Replacements in a minibinder against a Shewanella acetyltransferase

The target is a GCN5-related N-acetyltransferase from Shewanella.

Target sequence: MQLTWLAPNERIEVKKFYRQHMPYARLLHKESICVLTQTGSTSANGIEITSSAISCSEIVASARIRPIGQLAILTGMLVHPDYRGQGVGHRLMRELSPVISDGSTYIFALAHLEEFYSQHGVSVIADAPNDIAQLFLKYQSSDKELVLMGLAGAIER

Starting binder sequence: MEKETWYVLIDIEKEDPIDGEPYIVAEYEFDLEAKDDEDIKEQVKKIGRELLKKHGLPKPGDANIYILHKKEKGHSLEVEPEEV

In silico complex, binder last:
């Protein structure tokens, strides 16, 4: 599996992926979007898969980083249903480790995924910066319980 | 010239008046017939202007337009919001 960060004009196929498997997701223009793709699509012979050539059917997982001033949220973690239970989400979190390791990235996690994210150096936090906390409250809904998670602040920056 | 099929996706963004954060108010997707890059861009700009009016958004930067040629892999276009 290969991680690719998409340019803004390369987003059509990942938008289709979200529509099929997370239809209420809304991808903002300012977000950075990454995808994990199947390694065996065309890259096995040293031909690099460019993000503009990626098909929706090749996408195994995706995530988004939304900048909030000098801070960010990790949002829209999505694993293709056929690849769930295979460690793909953990693989994606390991690939994202450099992005979240500086302590400036927060996660609005579904409550049932708290343990999953806790395995990657984040925990539920009570003291988020005001801009993050306000956005977290805005994202809460009656249908889904979210928890606000961040890099454990005692871990390095 | 022969027209070919293009896939078009348009997101309409607004900014929250309290915190300034953008959010998507509408998404549109459709196919269009166009003969080349300039033709598809011009058609989509016209549609984008109409959609912005529908949502009360005459300002540049409120429509994000993504264009993909259906037959040519990797042939994608973006119209900058300022061009709408």

All structures and binding outcomes here are computed predictions, and none has been measured.

The first candidate carries H75N, in the binder's fourth strand, and ranks worse than the starting design. Binder His75 has no stable contact with the target, yet with asparagine there the complex can no longer be modelled confidently. The contacts do not explain this, and the starting design remains the running best.

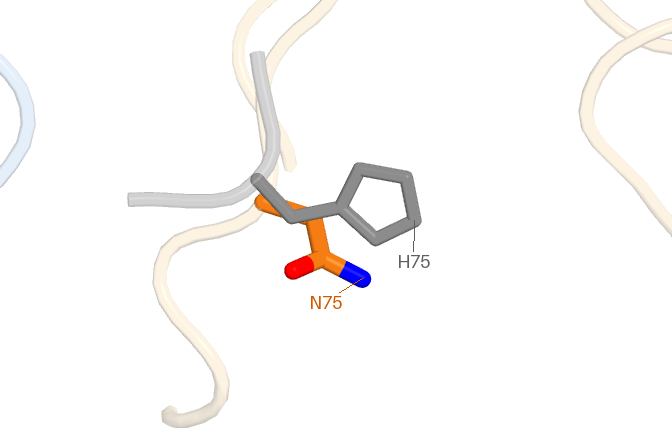
H75N in superimposed designs, with the old side chain gray and the new one orange; target residues, blue in the close-ups, are too distant to appear here. In every panel, a dashed line is a polar contact in that particular model; the text counts only contacts that most of the models share.

Pairing E27D with I67T also ranks worse. Binder Glu27, in the second strand, forms a salt bridge with target Arg19 and lies against Arg26, while binder Ile67, in the third, just grazes target Ile12. Aspartate keeps the charge but shortens the reach, and threonine makes a hydrophobic position more polar. The candidate has no reliable placement on the target, and either replacement could be responsible.

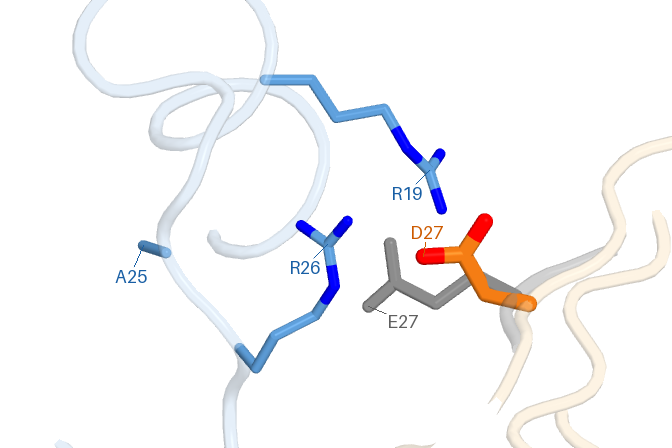
E27D in superimposed designs, with target Arg19, Ala25 and Arg26.

E50I, in the binder's first helix, leaves the ranking about where it was. Neither glutamate nor isoleucine keeps a contact with the target, which may be why such a different side chain is tolerated. Elsewhere, binder Tyr66 loses its packing against target Lys15 at no evident cost. The replacement is not kept.

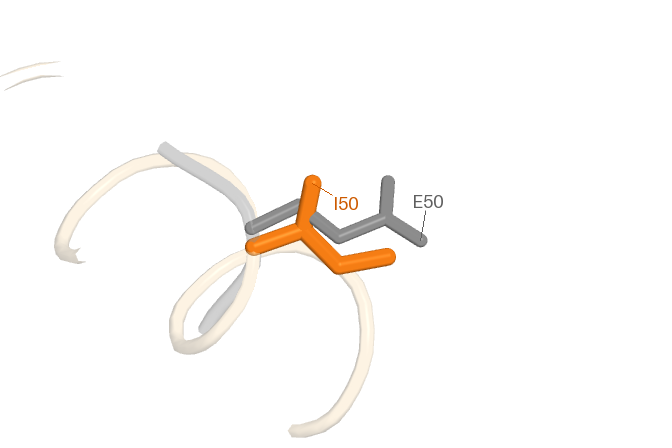
E50I, with no target residue near enough to show.

Y66R is predicted to impair binding. In the running best, this third-strand tyrosine rests against target Ile12 and Lys15; with arginine, the binding arrangement becomes uncertain. A plausible reading is that an aromatic ring suits the isoleucine and the lysine's hydrocarbon stem, whereas arginine brings a positive charge close to another. Binder Tyr66 stays.

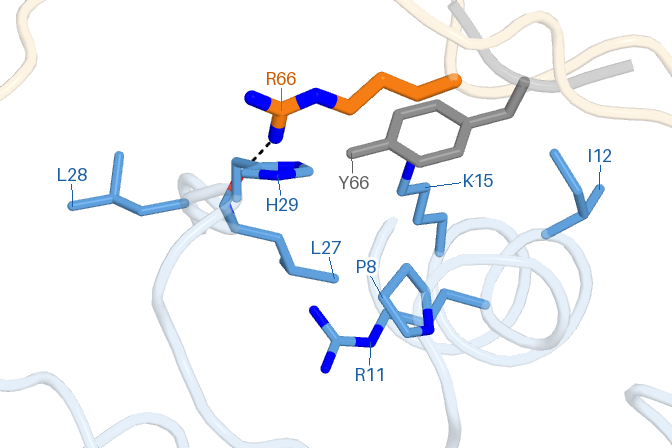
Y66R among target residues including Ile12, Lys15 and His29.

With K70Q and E80K together, the binder ranks far better. Position 70 is in the third strand and position 80 in a loop, and neither holds a steady contact with the target before or after this step. The one new interaction is a hydrogen bond from the backbone of binder Ser76 to target Asn9. That hardly explains so large a gain, and the credit cannot be divided between the replacements. Both go into the new running best.

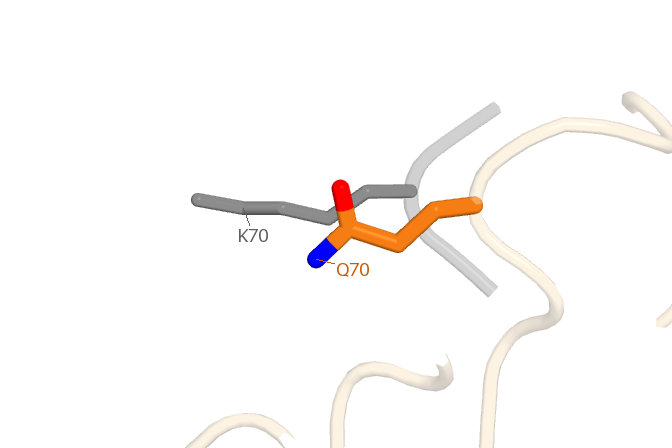
K70Q, with no target residue within drawing range.

The next candidate, E29D, ranks far worse and is dropped. Binder Glu29 reaches from the second strand to form a salt bridge with target Arg19, and the aspartate version yields no dependable model of the complex. Because the charge is unchanged and only a methylene group is removed, the likely lesson is that this acid needs glutamate's length, although aspartate's poorer fit in strands could also contribute.

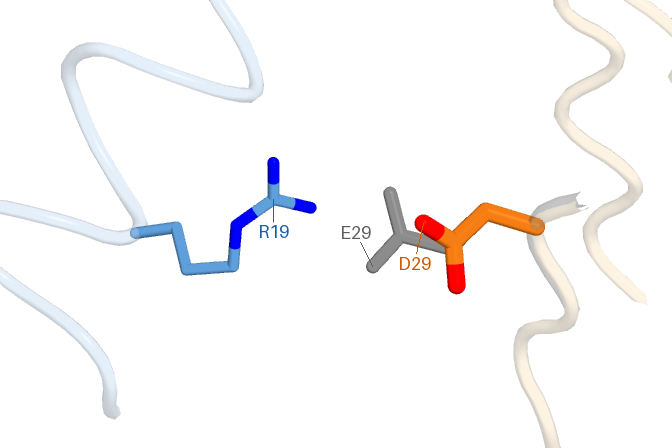
E29D in superimposed designs, beside target Arg19.

Combining D19E and E78I is predicted to impair binding severely. Binder Asp19, in a loop, pairs with target Lys138, and binder Glu78, in the fourth strand, touches target Pro8 and hydrogen-bonds to His29. A longer acid could upset the salt bridge, and an isoleucine side chain cannot make the hydrogen bond. With no trustworthy bound structure, these explanations cannot be separated. Neither replacement is kept.

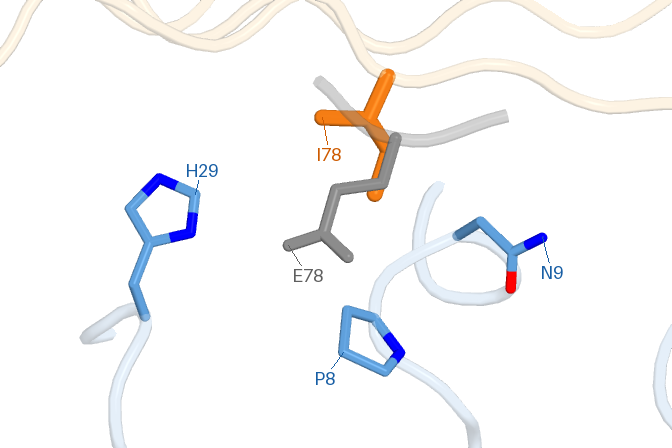
E78I with target Pro8, Asn9 and His29.

H69M, in the third strand, ranks far better and joins the running best. The histidine has no lasting target contact, and the methionine only brushes target Ile12. More happens elsewhere: binder Leu9 gains packing against target Ile12, and binder Glu27 gains both packing and a salt bridge with target Arg26, while the backbone bond from binder Ser76 to target Asn9 disappears. This suggests that methionine acts indirectly, perhaps by adjusting how the sheet sits on the target.

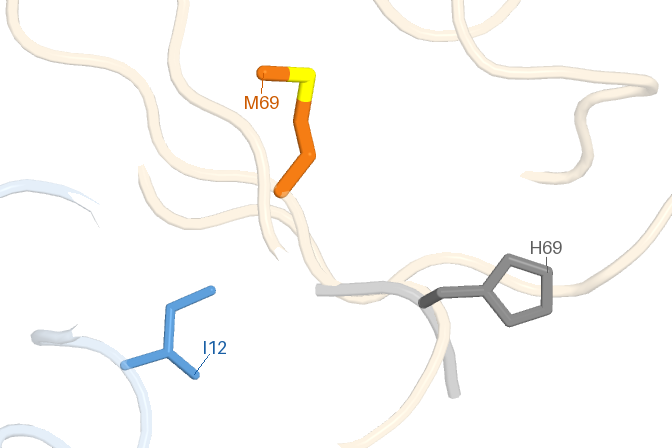
H69M in superimposed designs, beside target Ile12.

Y7E and L9D, both in the first strand, together rank better. Binder Tyr7 lies against target Ile12 and Lys16, and binder Leu9 against target Ile12 and Lys15. In their place, Glu7 forms a salt bridge with target Lys16, while Asp9 stays against target Lys15 and forms salt bridges with both it and Arg19. Binder Ser76 recovers its backbone bond to target Asn9.

Matching these basic residues with acids appears to outweigh the drawbacks: binder Glu7 sits near the like charge of target Glu13, and binder Glu27 loses its packing against target Arg26. Both replacements are carried forward, with their separate contributions unknown.

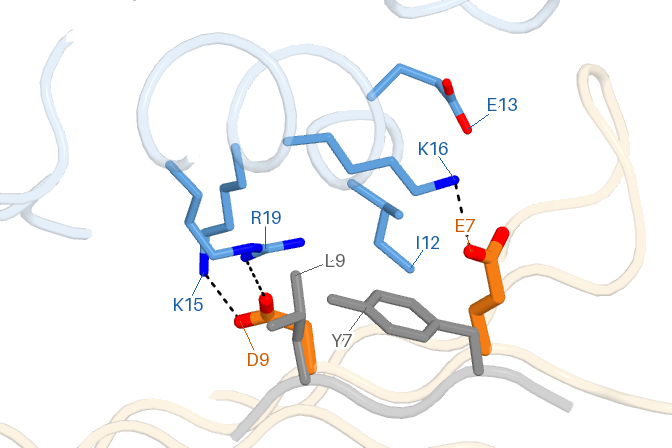
Y7E and L9D with target Ile12, Glu13, Lys15, Lys16 and Arg19.

Q70A ranks worse. In the current running best, binder Gln70 has come into contact with the target, lying against its Ile12 and hydrogen-bonding to its Glu13. Alanine scarcely reaches the first and cannot bond to the second, so the position seems to need a larger side chain. Around target Asn9, binder Leu68 also loses a contact and binder Ser76 rearranges its hydrogen bond. The glutamine stays.

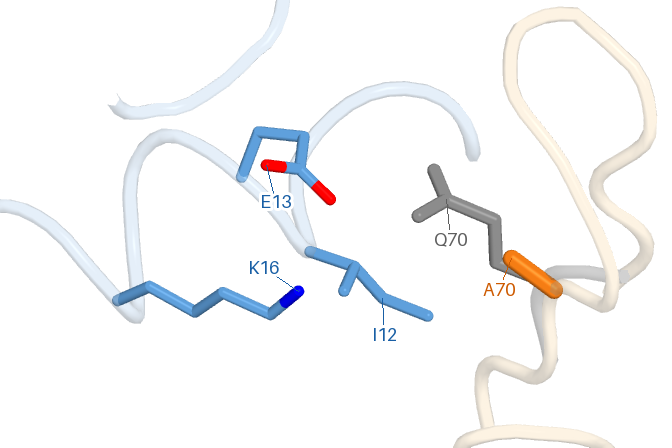
Q70A with target Ile12, Glu13 and Lys16.

The second-strand pair P22I and Y23F is predicted to impair binding. Binder Pro22 sits against target Lys30, whereas Ile22 meets target Leu28, and Phe23 lacks the tyrosine's faint contact with that leucine. Nearby charges change partners too: binder Glu21 leaves target Lys30 for Lys138, and binder Asp16 loses its bridge to that same Lys138. The disturbed salt bridges may account for the decline, and the pair is discarded.

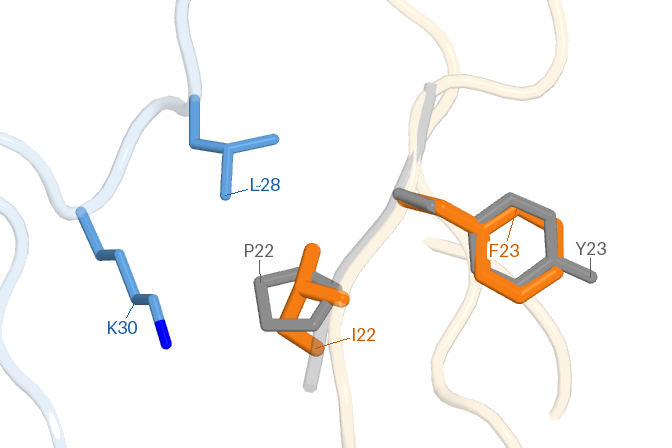
P22I and Y23F with target Leu28 and Lys30.

S76N makes little difference to the ranking. The backbone of binder Ser76, in the fourth strand, hydrogen-bonds to target Asn9, while asparagine makes only glancing contacts with target Asn9, Glu10 and Ser52. The bond therefore looks dispensable, which fits its loss in the favorable H69M candidate. The running best is unchanged.

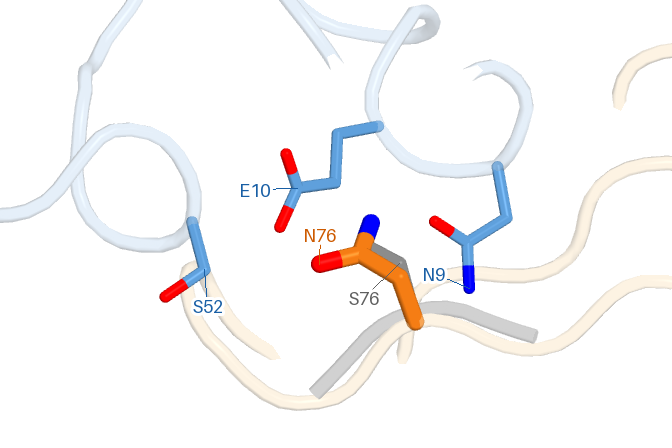
S76N with target Asn9, Glu10 and Ser52.

Reversing a charge with E27R also ranks about the same. Binder Glu27 has a salt bridge with target Arg26; arginine puts a like charge beside that residue but finds a hydrogen bond to the backbone of target Ala25. Binder Asp9 also loses its bridge to target Arg19. The new bond may offset these losses, and an acid is apparently not essential at position 27 in this design. The replacement is not adopted.

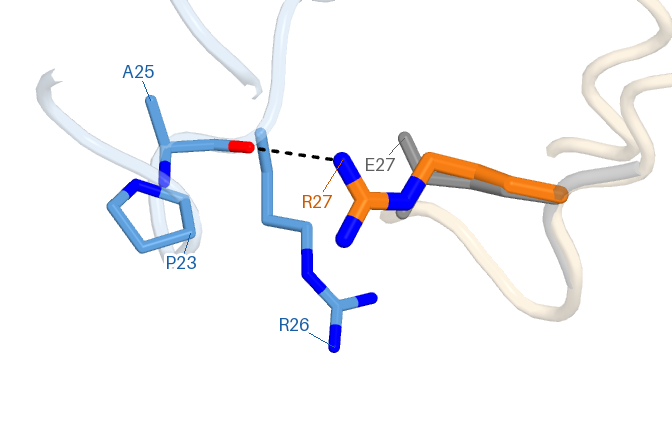
E27R with target Pro23, Ala25 and Arg26.

A candidate with D19F and I24E ranks far worse. Binder Asp19 gives up its salt bridge with target Lys138, and the phenylalanine leans on target Gln134 instead. Binder Ile24, in the second strand, trades packing against target Arg26 and Leu28 for a glutamate bridge to Arg26. Meanwhile, binder Glu27 loses its own bridge to that arginine, and binder Glu21 gains one with target Arg66. The new interactions seem to be poor substitutes, though neither replacement can be blamed alone. Both are dropped.

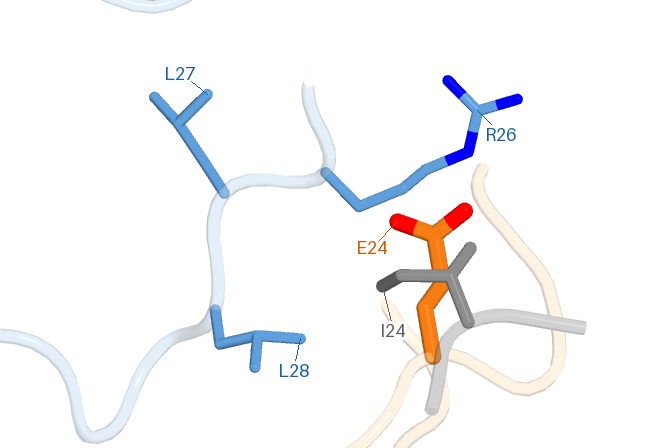
I24E with target Arg26, Leu27 and Leu28.

I12L with Q70L ranks level with the running best and is not carried forward. Binder position 12, in the first strand, has no consistent target contact in either form. Binder Leu70 loses glutamine's hydrogen bond but lies against both target Ile12 and Glu13. Binder Lys73 leaves target Ser55 for a bond to the Ala53 backbone and a salt bridge with Glu58. Taken with the alanine result, this suggests that filling the space at position 70 matters more than the hydrogen bond, although the other changes may be compensating.

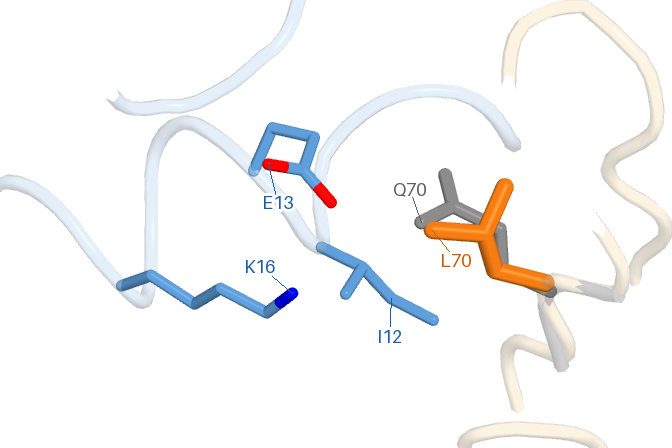
Q70L with target Ile12, Glu13 and Lys16.

Predicted binding falls sharply with E7D and E13K, so both are rejected. Binder Glu7 pairs with target Lys16, and binder Glu13, further along the first strand, touches target Leu28 and hydrogen-bonds to the backbone of His29. Aspartate may be too short at position 7, and a lysine side chain cannot accept a hydrogen bond as glutamate does. These remain guesses, since the candidate cannot be placed on the target with confidence.

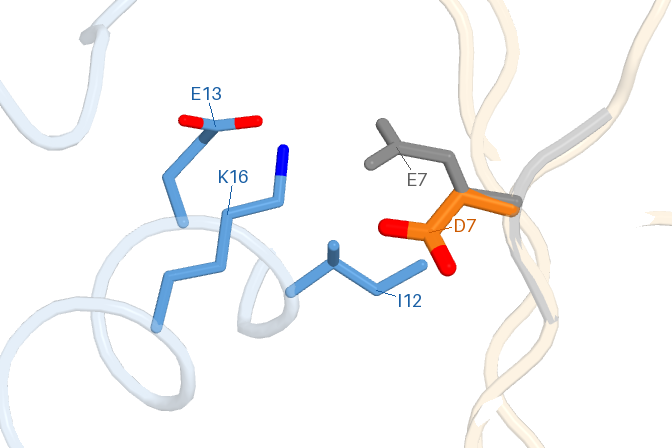
E7D in superimposed designs, with target Ile12, Glu13 and Lys16.

D11Y with E78H likewise ranks far worse and is set aside. Binder Asp11, in the first strand, forms a salt bridge with target Lys15, and binder Glu78 now rests against target Asn9. Both acids give way to rings, and no convincing complex emerges. Losing a charge partner for target Lys15 is a reasonable suspect, but both candidates that replace binder Glu78 fare badly, so that position may matter too.

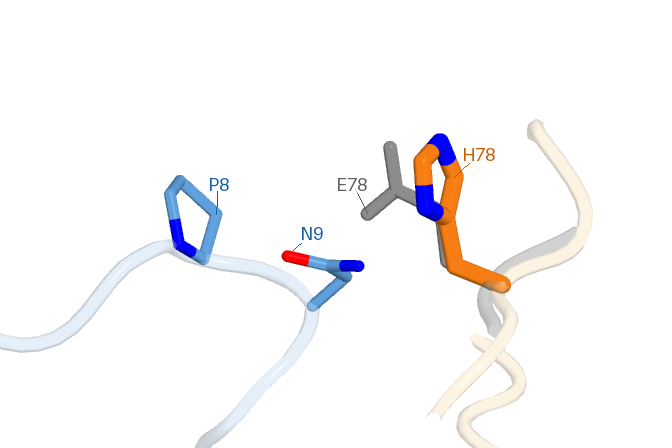
E78H in superimposed designs, with target Pro8 and Asn9.

The loop replacements K73I and G74N leave predicted binding essentially unchanged. Binder Ile73 preserves the lysine's contacts with target Ala53 and Ser55 and adds one with target Glu13. Binder Asn74 loses glycine's backbone-to-backbone hydrogen bond with target Ser52 and only skims that residue and Ala53. The gain and loss may cancel, and the running best stands.

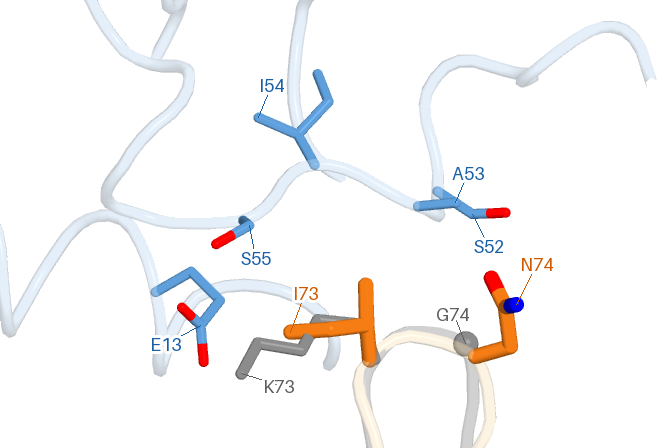
K73I and G74N with target Glu13, Ser52, Ala53, Ile54 and Ser55.

The best design overall carries Y7E, L9D, H69M, K70Q and E80K. It ranks far better than the starting design, and its interface is predicted with confidence.

Final binder sequence: MEKETWEVDIDIEKEDPIDGEPYIVAEYEFDLEAKDDEDIKEQVKKIGRELLKKHGLPKPGDANIYILMQKEKGHSLEVKPEEV

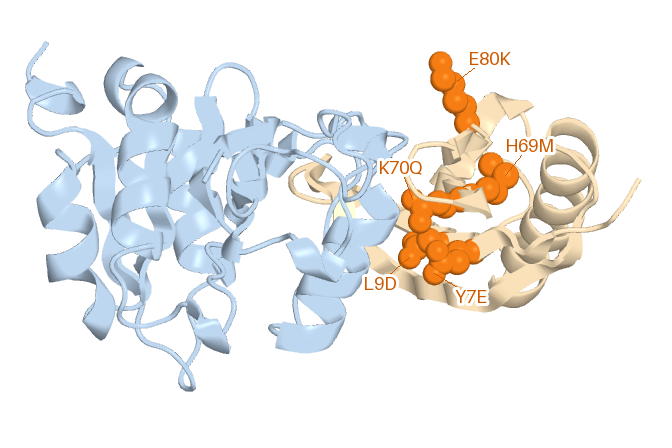
The whole final complex, with the target pale blue, the binder pale orange and the side chains that differ from the start as orange spheres.

Against this target, the predictions favor an acidic binder face matched to its lysines and arginines. Binder Glu7, Asp9, Asp11 and Glu29 meet the target helix bearing Lys15, Lys16 and Arg19, with glutamate strongly preferred over aspartate at position 29. Binder Asp16 and Asp19 pair with target Lys138, binder Glu21 pairs with target Lys30, and binder Glu13 bonds to the backbone of target His29.

Around those charges, the predictions favor close packing: binder Pro22 against target Lys30, binder Ile24 against target Arg26 and Leu28, and binder Leu68 against target Ile12. In the third strand, they prefer tyrosine to arginine at 66, methionine to histidine at 69 despite its minimal contact, and something the size of glutamine or leucine at 70. Binder positions 12, 27, 50, 73, 74 and 76 show some room for variation.

The clearest replacements to avoid are E29D, Y66R, Q70A and H75N, each of which ranks worse on its own. Changes to binder Asp11, Glu13, Asp19, Pro22, Ile24 and Glu78 also deserve caution, though that evidence comes only from pairs. An added salt bridge is no guarantee of better predicted binding, so check which packing and which charge partners it displaces.